The target, a YCII-related domain-containing protein from Hyphomicrobiales: MPFFAAIFEDDLAAAERVRAVAEDAHVAWLEKHRDRVLVAGALRAADGGPATGGLWLIEAESADEARRICTEDPFFTHGLRTSFRLESWSKGFPKGPVTL
The starting binder, an 80-residue minibinder: GLEELKKFAKEVTKAAGEESPADKAEKLIEKAEAGEGEEKKYEVGALAAYAKNLIKSMPFSEEQRETLKNKYEKVKKALQ

Where on the target does this binder sit? It covers a patch built from helix residues (R17, V18, V21, W29, R67, R68, T71, E72, P74, F76, T77, H78), strand residues (T82, S83, F84) and two loop residues, G79 and R81. The patch mixes arginines, one acidic residue, a histidine and exposed aromatic rings. The binder meets it mostly with its second and third helices and the loop after the third. Everything said here about structure and binding comes from computational prediction, not from measurement.

Take a mutant with two substitutions, E18L and Y50F. In the starting binder, E18 is a loop residue with no steady contact on the target, while Y50, in helix 3, packs against the target's F76 and T77. Could you give me your best estimate of whether the pair strengthens, weakens or preserves predicted binding?

Strengthens, by this estimate, and the double mutant becomes the current lead. L18 now rests on the target's R68 and T71, and F50 keeps the contacts Y50 had. The new greasy contact may help, but the two substitutions arrive together, so neither can claim the gain.

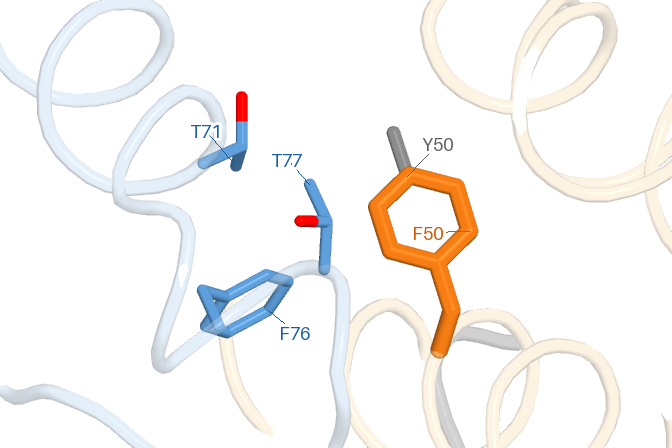
Close-up of Y50F, with the old side chain in gray, the new one in orange and the target's T71, F76 and T77 in blue. Only one of the repeated predictions is pictured each time, with dashes for its possible hydrogen bonds; the text follows the consensus of the predictions, so the two can differ.

Next, Y42S in helix 3. Y42 packs on the target's R17 and V21 and hydrogen-bonds to H78. Can you explain how this substitution changes predicted binding?

It is predicted to erode binding badly, and the current lead stays. The model no longer settles on a dependable placement for the binder, so there are no new contacts to trust. Serine is polar but far smaller than tyrosine, and probably cannot fill the same space.

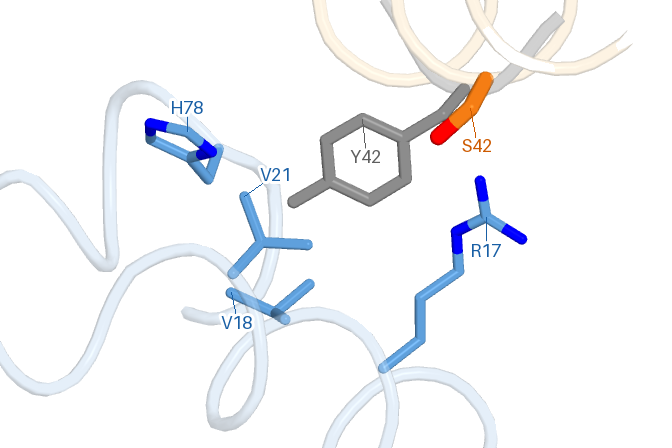
Close-up of Y42S, with the variant laid onto the earlier design's pose, beside the target's R17, V18, V21 and H78.

What about Y42F, which keeps the ring at that position and removes only the hydroxyl? In what direction, if any, does it move predicted binding?

Downward, so the current lead holds. F42 still packs on R17 and V21, and on H78 as well, but the hydrogen bond to H78 is gone. The likely reason is that lost polar contact.

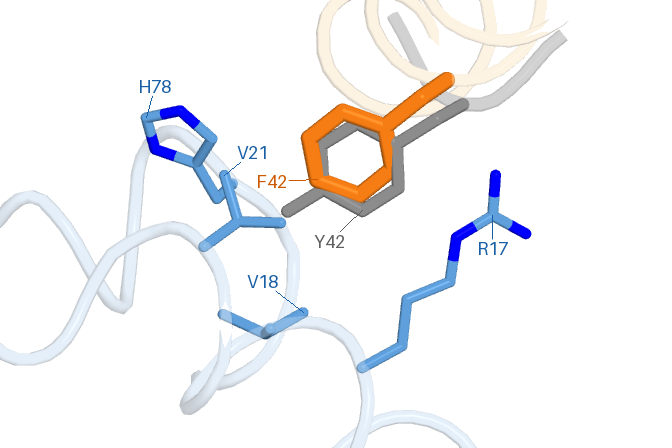
Close-up of Y42F with the target's R17, V18, V21 and H78.

A46, also in helix 3, packs its small side chain on the target's H78. Would you be so kind as to tell me whether the A46I mutant is predicted to bind more tightly or more loosely than the current lead?

More loosely, unfortunately, by prediction, and it is set aside. I46 still touches H78, but K24 loses its contact with E72, and Y42 loses both V21 and its hydrogen bond to H78. The extra bulk probably doesn't fit well here.

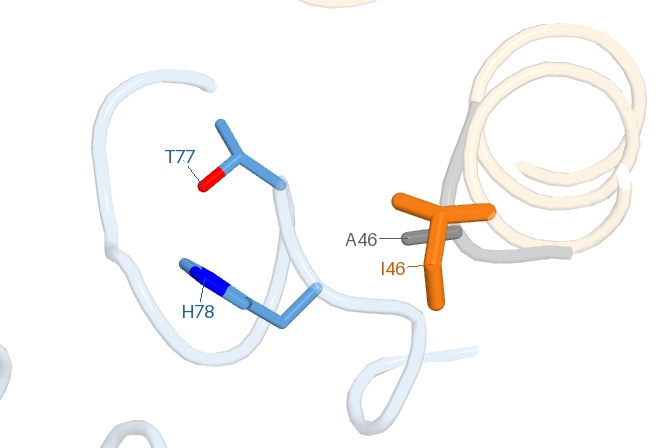
Close-up of A46I with the target's T77 and H78.

K31 lies in helix 2 and makes no steady contact with the target. What happens to predicted binding in the K31Y mutant?

It likely stays put, and the current lead is unchanged. Y31 finds no steady contact either, which fits a position that seems to lie outside the working interface.

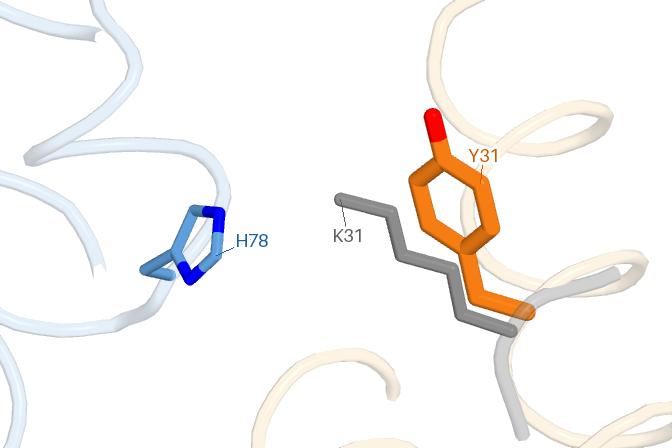
Close-up of K31Y with the target's H78.

Now F50L, at the helix 3 position where the current lead carries phenylalanine against F76 and T77. Weaker or stronger, by prediction: the binder with this substitution?

Weaker, so F50 remains. L50 touches the same two target residues, so the contact list alone doesn't explain the drop. Leucine is greasy but not aromatic, and the loss of the ring beside F76 may be what costs it.

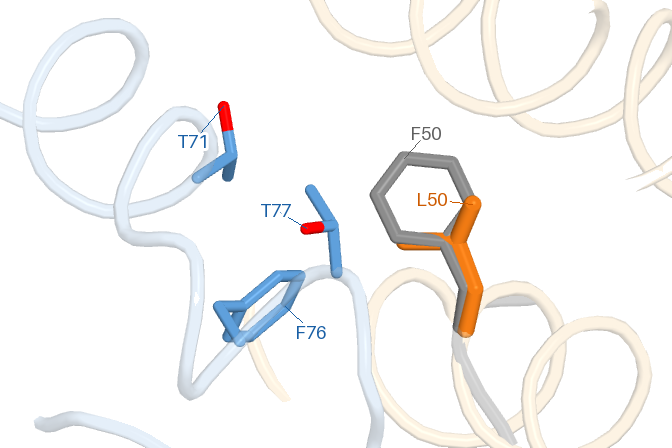
Close-up of F50L with the target's T71, F76 and T77.

K24, in helix 2, packs on the target's E72 and T77 and forms a salt bridge with E72. Could you give me your best estimate of whether K24N strengthens, weakens or preserves predicted binding?

Strengthens, by this estimate, and K24N joins the current lead. The salt bridge goes, but N24's side chain hydrogen-bonds to the backbone of T71 and still packs on T77. Nearby, S20 packs on and hydrogen-bonds to E72, and P21 reaches T71, while L18 lets go of T71. A shorter, uncharged polar side chain may let the binder sit closer here.

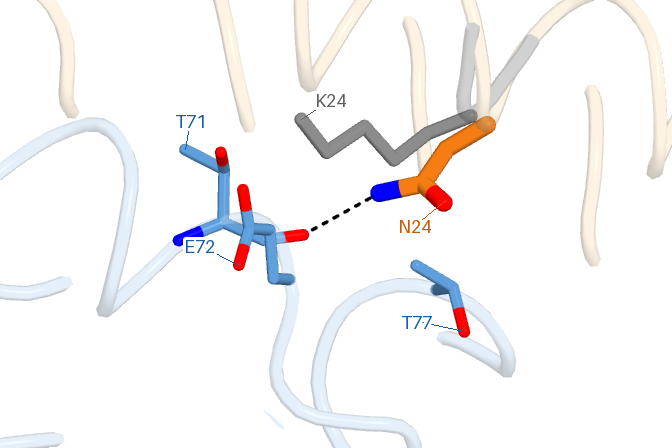
Close-up of K24N with the target's T71, E72 and T77.

K40, in helix 3, has no steady contact with the target. Can you explain how K40A changes predicted binding?

It is expected to boost binding, and K40A is carried forward. A40 touches nothing on the target either. Elsewhere, A22 now packs on E72, A25 packs on T77 and N24 hydrogen-bonds to the backbone of E72, while S20 and P21 lose their contacts. Why a substitution away from the interface should do this, the contacts don't say.

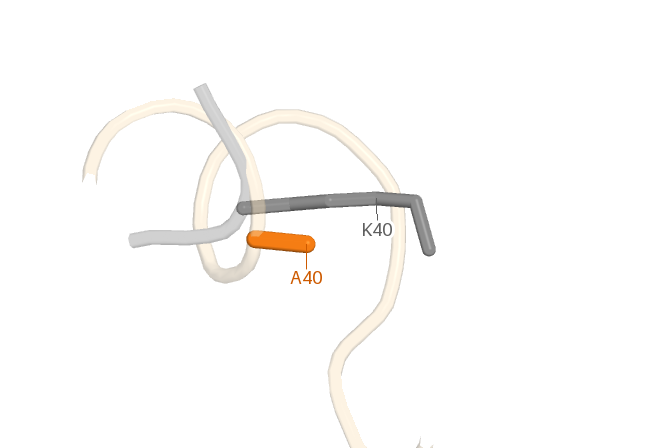
Close-up of K40A, where no target residue is close enough to be drawn.

M58 sits in the loop after helix 3 and packs on the target's R67. In what direction, if any, would M58F move predicted binding?

Downward, so M58 stays in the current lead. This is a useful surprise, because F58 touches more of the target: R67, T71 and F84. More contacts do not guarantee a better prediction; the larger, stiffer ring may cost more than it gains.

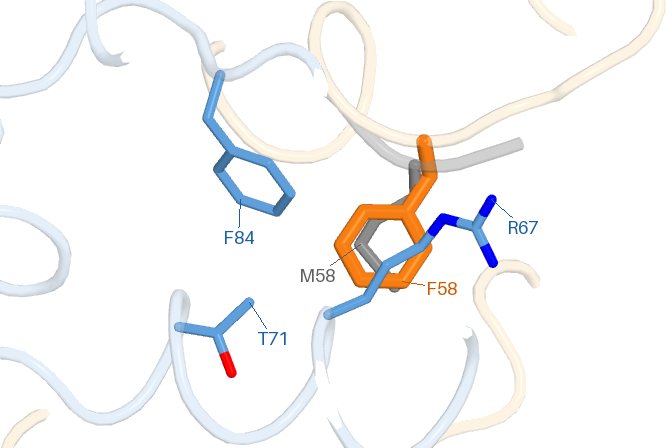
Close-up of M58F with the target's R67, T71 and F84.

The current lead has F50 packed on F76 and T77. Would you be so kind as to tell me whether F50Y, which restores the starting residue, is predicted to bind more tightly or more loosely?

More tightly than the reference, by prediction, and Y50 returns to the current lead. It packs on the same two residues, with no new hydrogen bond to the target to account for the gain. The added hydroxyl seems to suit this surroundings better, though the contacts don't show how.

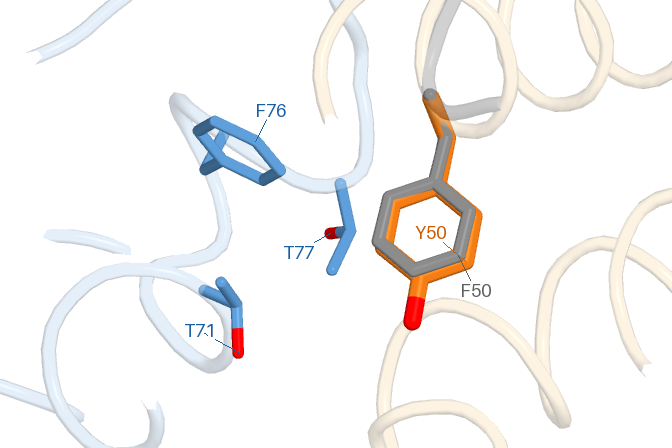
Close-up of F50Y with the target's T71, F76 and T77.

L54, in helix 3, packs on the target's T71 and F76. What happens to predicted binding in the L54I mutant?

It likely goes down, and by a lot; the current lead stands. I54 keeps F76 but loses T71, and contacts from A22, A25 and L28 in the other part of the interface vanish too. Isoleucine is as greasy as leucine and the same size, so the difference probably lies in its shape.

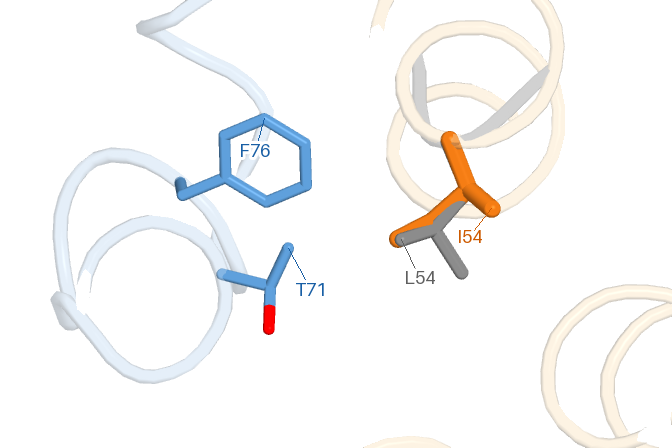
Close-up of L54I with the target's T71 and F76.

Back to Y42, which in the current lead packs on R17, V21 and H78 and hydrogen-bonds to H78. Weaker or stronger, by prediction: the binder with Y42N?

Much weaker, so Y42 stays. N42 has no steady contact with the target. N24 gains a hydrogen bond to the backbone of T71, but A22, A25 and L28 lose their contacts. Asparagine is polar, yet it lacks tyrosine's size and ring, which probably matters more.

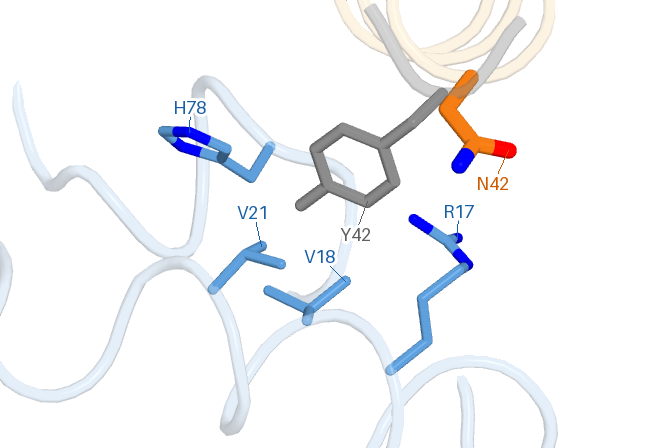
Close-up of Y42N with the target's R17, V18, V21 and H78.

L28, in helix 2, packs on the target's H78. Could you give me your best estimate of whether L28M strengthens, weakens or preserves predicted binding?

Weakens, by this estimate, and the current lead is kept. M28 packs on T77 instead of H78, A25 loses T77 and Y42 loses its packing on H78. The longer side chain may disturb its neighbours.

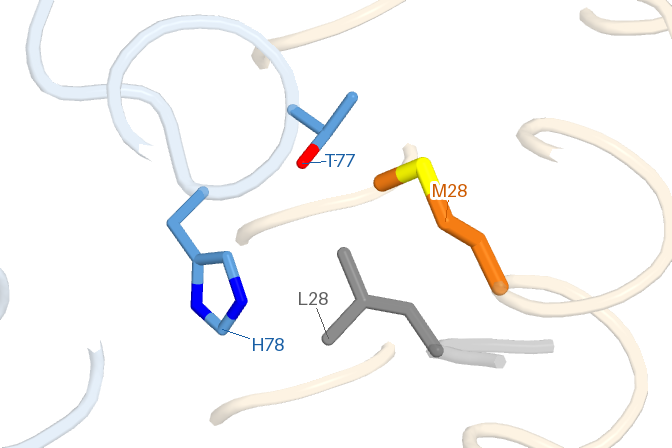
Close-up of L28M with the target's T77 and H78.

And Y42G, which strips that same tyrosine to no side chain at all? Can you explain how it changes predicted binding?

It is predicted to erode binding severely, and it is not kept. G42 makes no steady contact, and a new touch between S57 and F76 does not make up for it. With no side chain, the likely cause is simply the missing ring and hydroxyl.

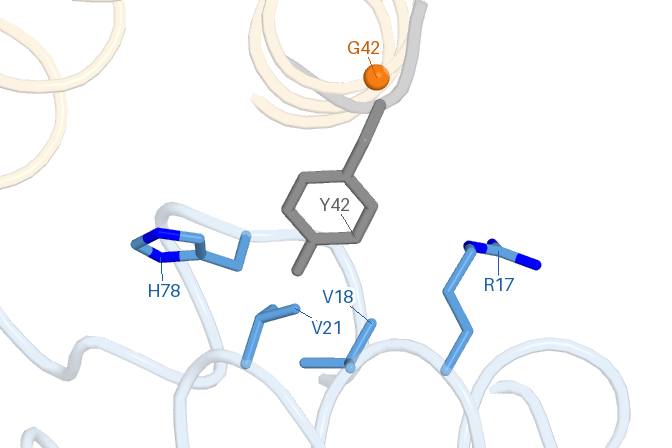
Close-up of Y42G with the target's R17, V18, V21 and H78.

A46 still packs on H78 in the current lead. In what direction, if any, would A46G move predicted binding?

Downward, and steeply; alanine stays. G46 only grazes T77 and H78. Losing even one methyl group seems to leave too little to pack there.

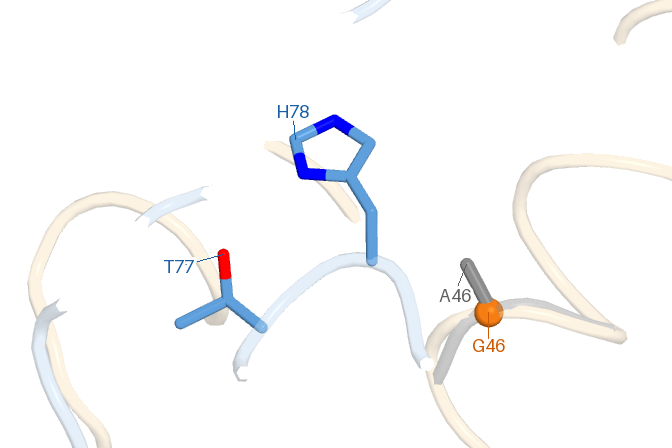
Close-up of A46G with the target's T77 and H78.

N24 now hydrogen-bonds to the backbone of E72 and packs on T77. Would you be so kind as to tell me whether the N24H mutant is predicted to bind more tightly or more loosely than the current lead?

Far more loosely, unfortunately, by prediction, so N24 remains. H24 packs on E72 and T77 but loses the hydrogen bond, and A25, L28 and Y42 each drop a packing contact. The bulkier ring probably fits this spot poorly.

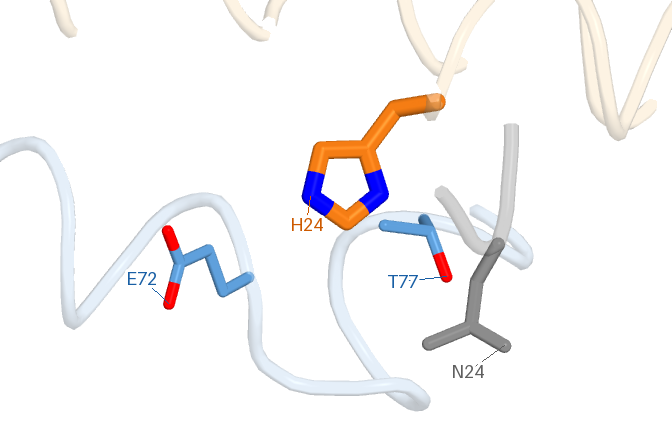
Close-up of N24H, with the old binder laid onto the new pose, beside the target's E72 and T77.

A25, in helix 2, packs on the target's T77. What happens to predicted binding in the A25R mutant?

It likely goes down, and the current lead is unchanged. R25 still packs on T77 and N53 gains a contact with R81, but L28 and Y42 both lose their packing on H78. A long, charged side chain is probably too much for this small space.

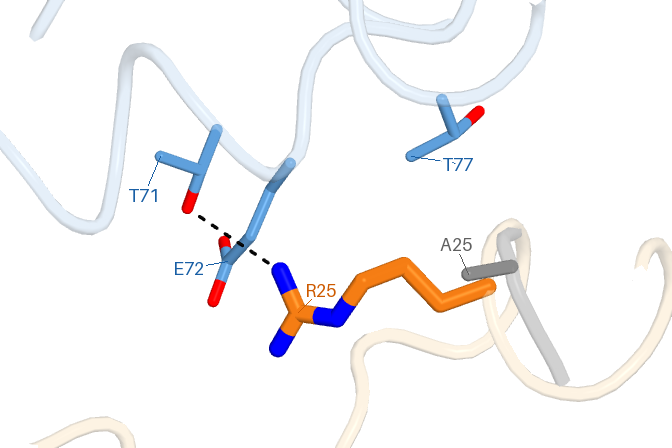
Close-up of A25R with the target's T71, E72 and T77.

So which design comes out best? The one carrying E18L, K24N and K40A, with Y50 back as it began, predicted to be far better than the start: GLEELKKFAKEVTKAAGLESPADNAEKLIEKAEAGEGEEAKYEVGALAAYAKNLIKSMPFSEEQRETLKNKYEKVKKALQ

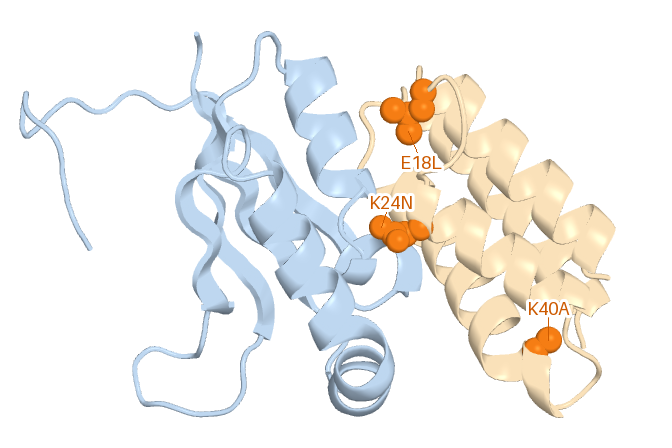
The whole final complex, with the target in pale blue, the binder in pale orange and the side chains that differ from the start as orange spheres.

What, then, does this target want from a binder? The predictions favor a tyrosine at 42, where R17, V21 and H78 meet both its ring and its hydroxyl: phenylalanine does worse, and serine, asparagine and glycine do far worse. Position 50 favors an aromatic side chain against F76 and T77, with tyrosine ahead of phenylalanine in the later design and leucine behind. Position 54 wants leucine, not isoleucine, against T71 and F76.

Near H78 and T77, the small and snug wins: alanine at 46, where both glycine and isoleucine do worse, alanine at 25 rather than arginine, and leucine at 28 rather than methionine. Position 24 favors asparagine, a short polar side chain that can bond to the target's backbone, over lysine or histidine. Methionine at 58 beats phenylalanine against R67.

Leucine at 18 may help by resting on R68, but it was never tested apart from Y50F. Alanine at 40 helps for reasons the contacts leave open, and position 31 seems indifferent. N53, K56, S57 and P59 also touch the target, but no substitution tests them. Above all, avoid polar or missing side chains at 42, added bulk at the tight helix positions, and the assumption that more contacts mean better binding.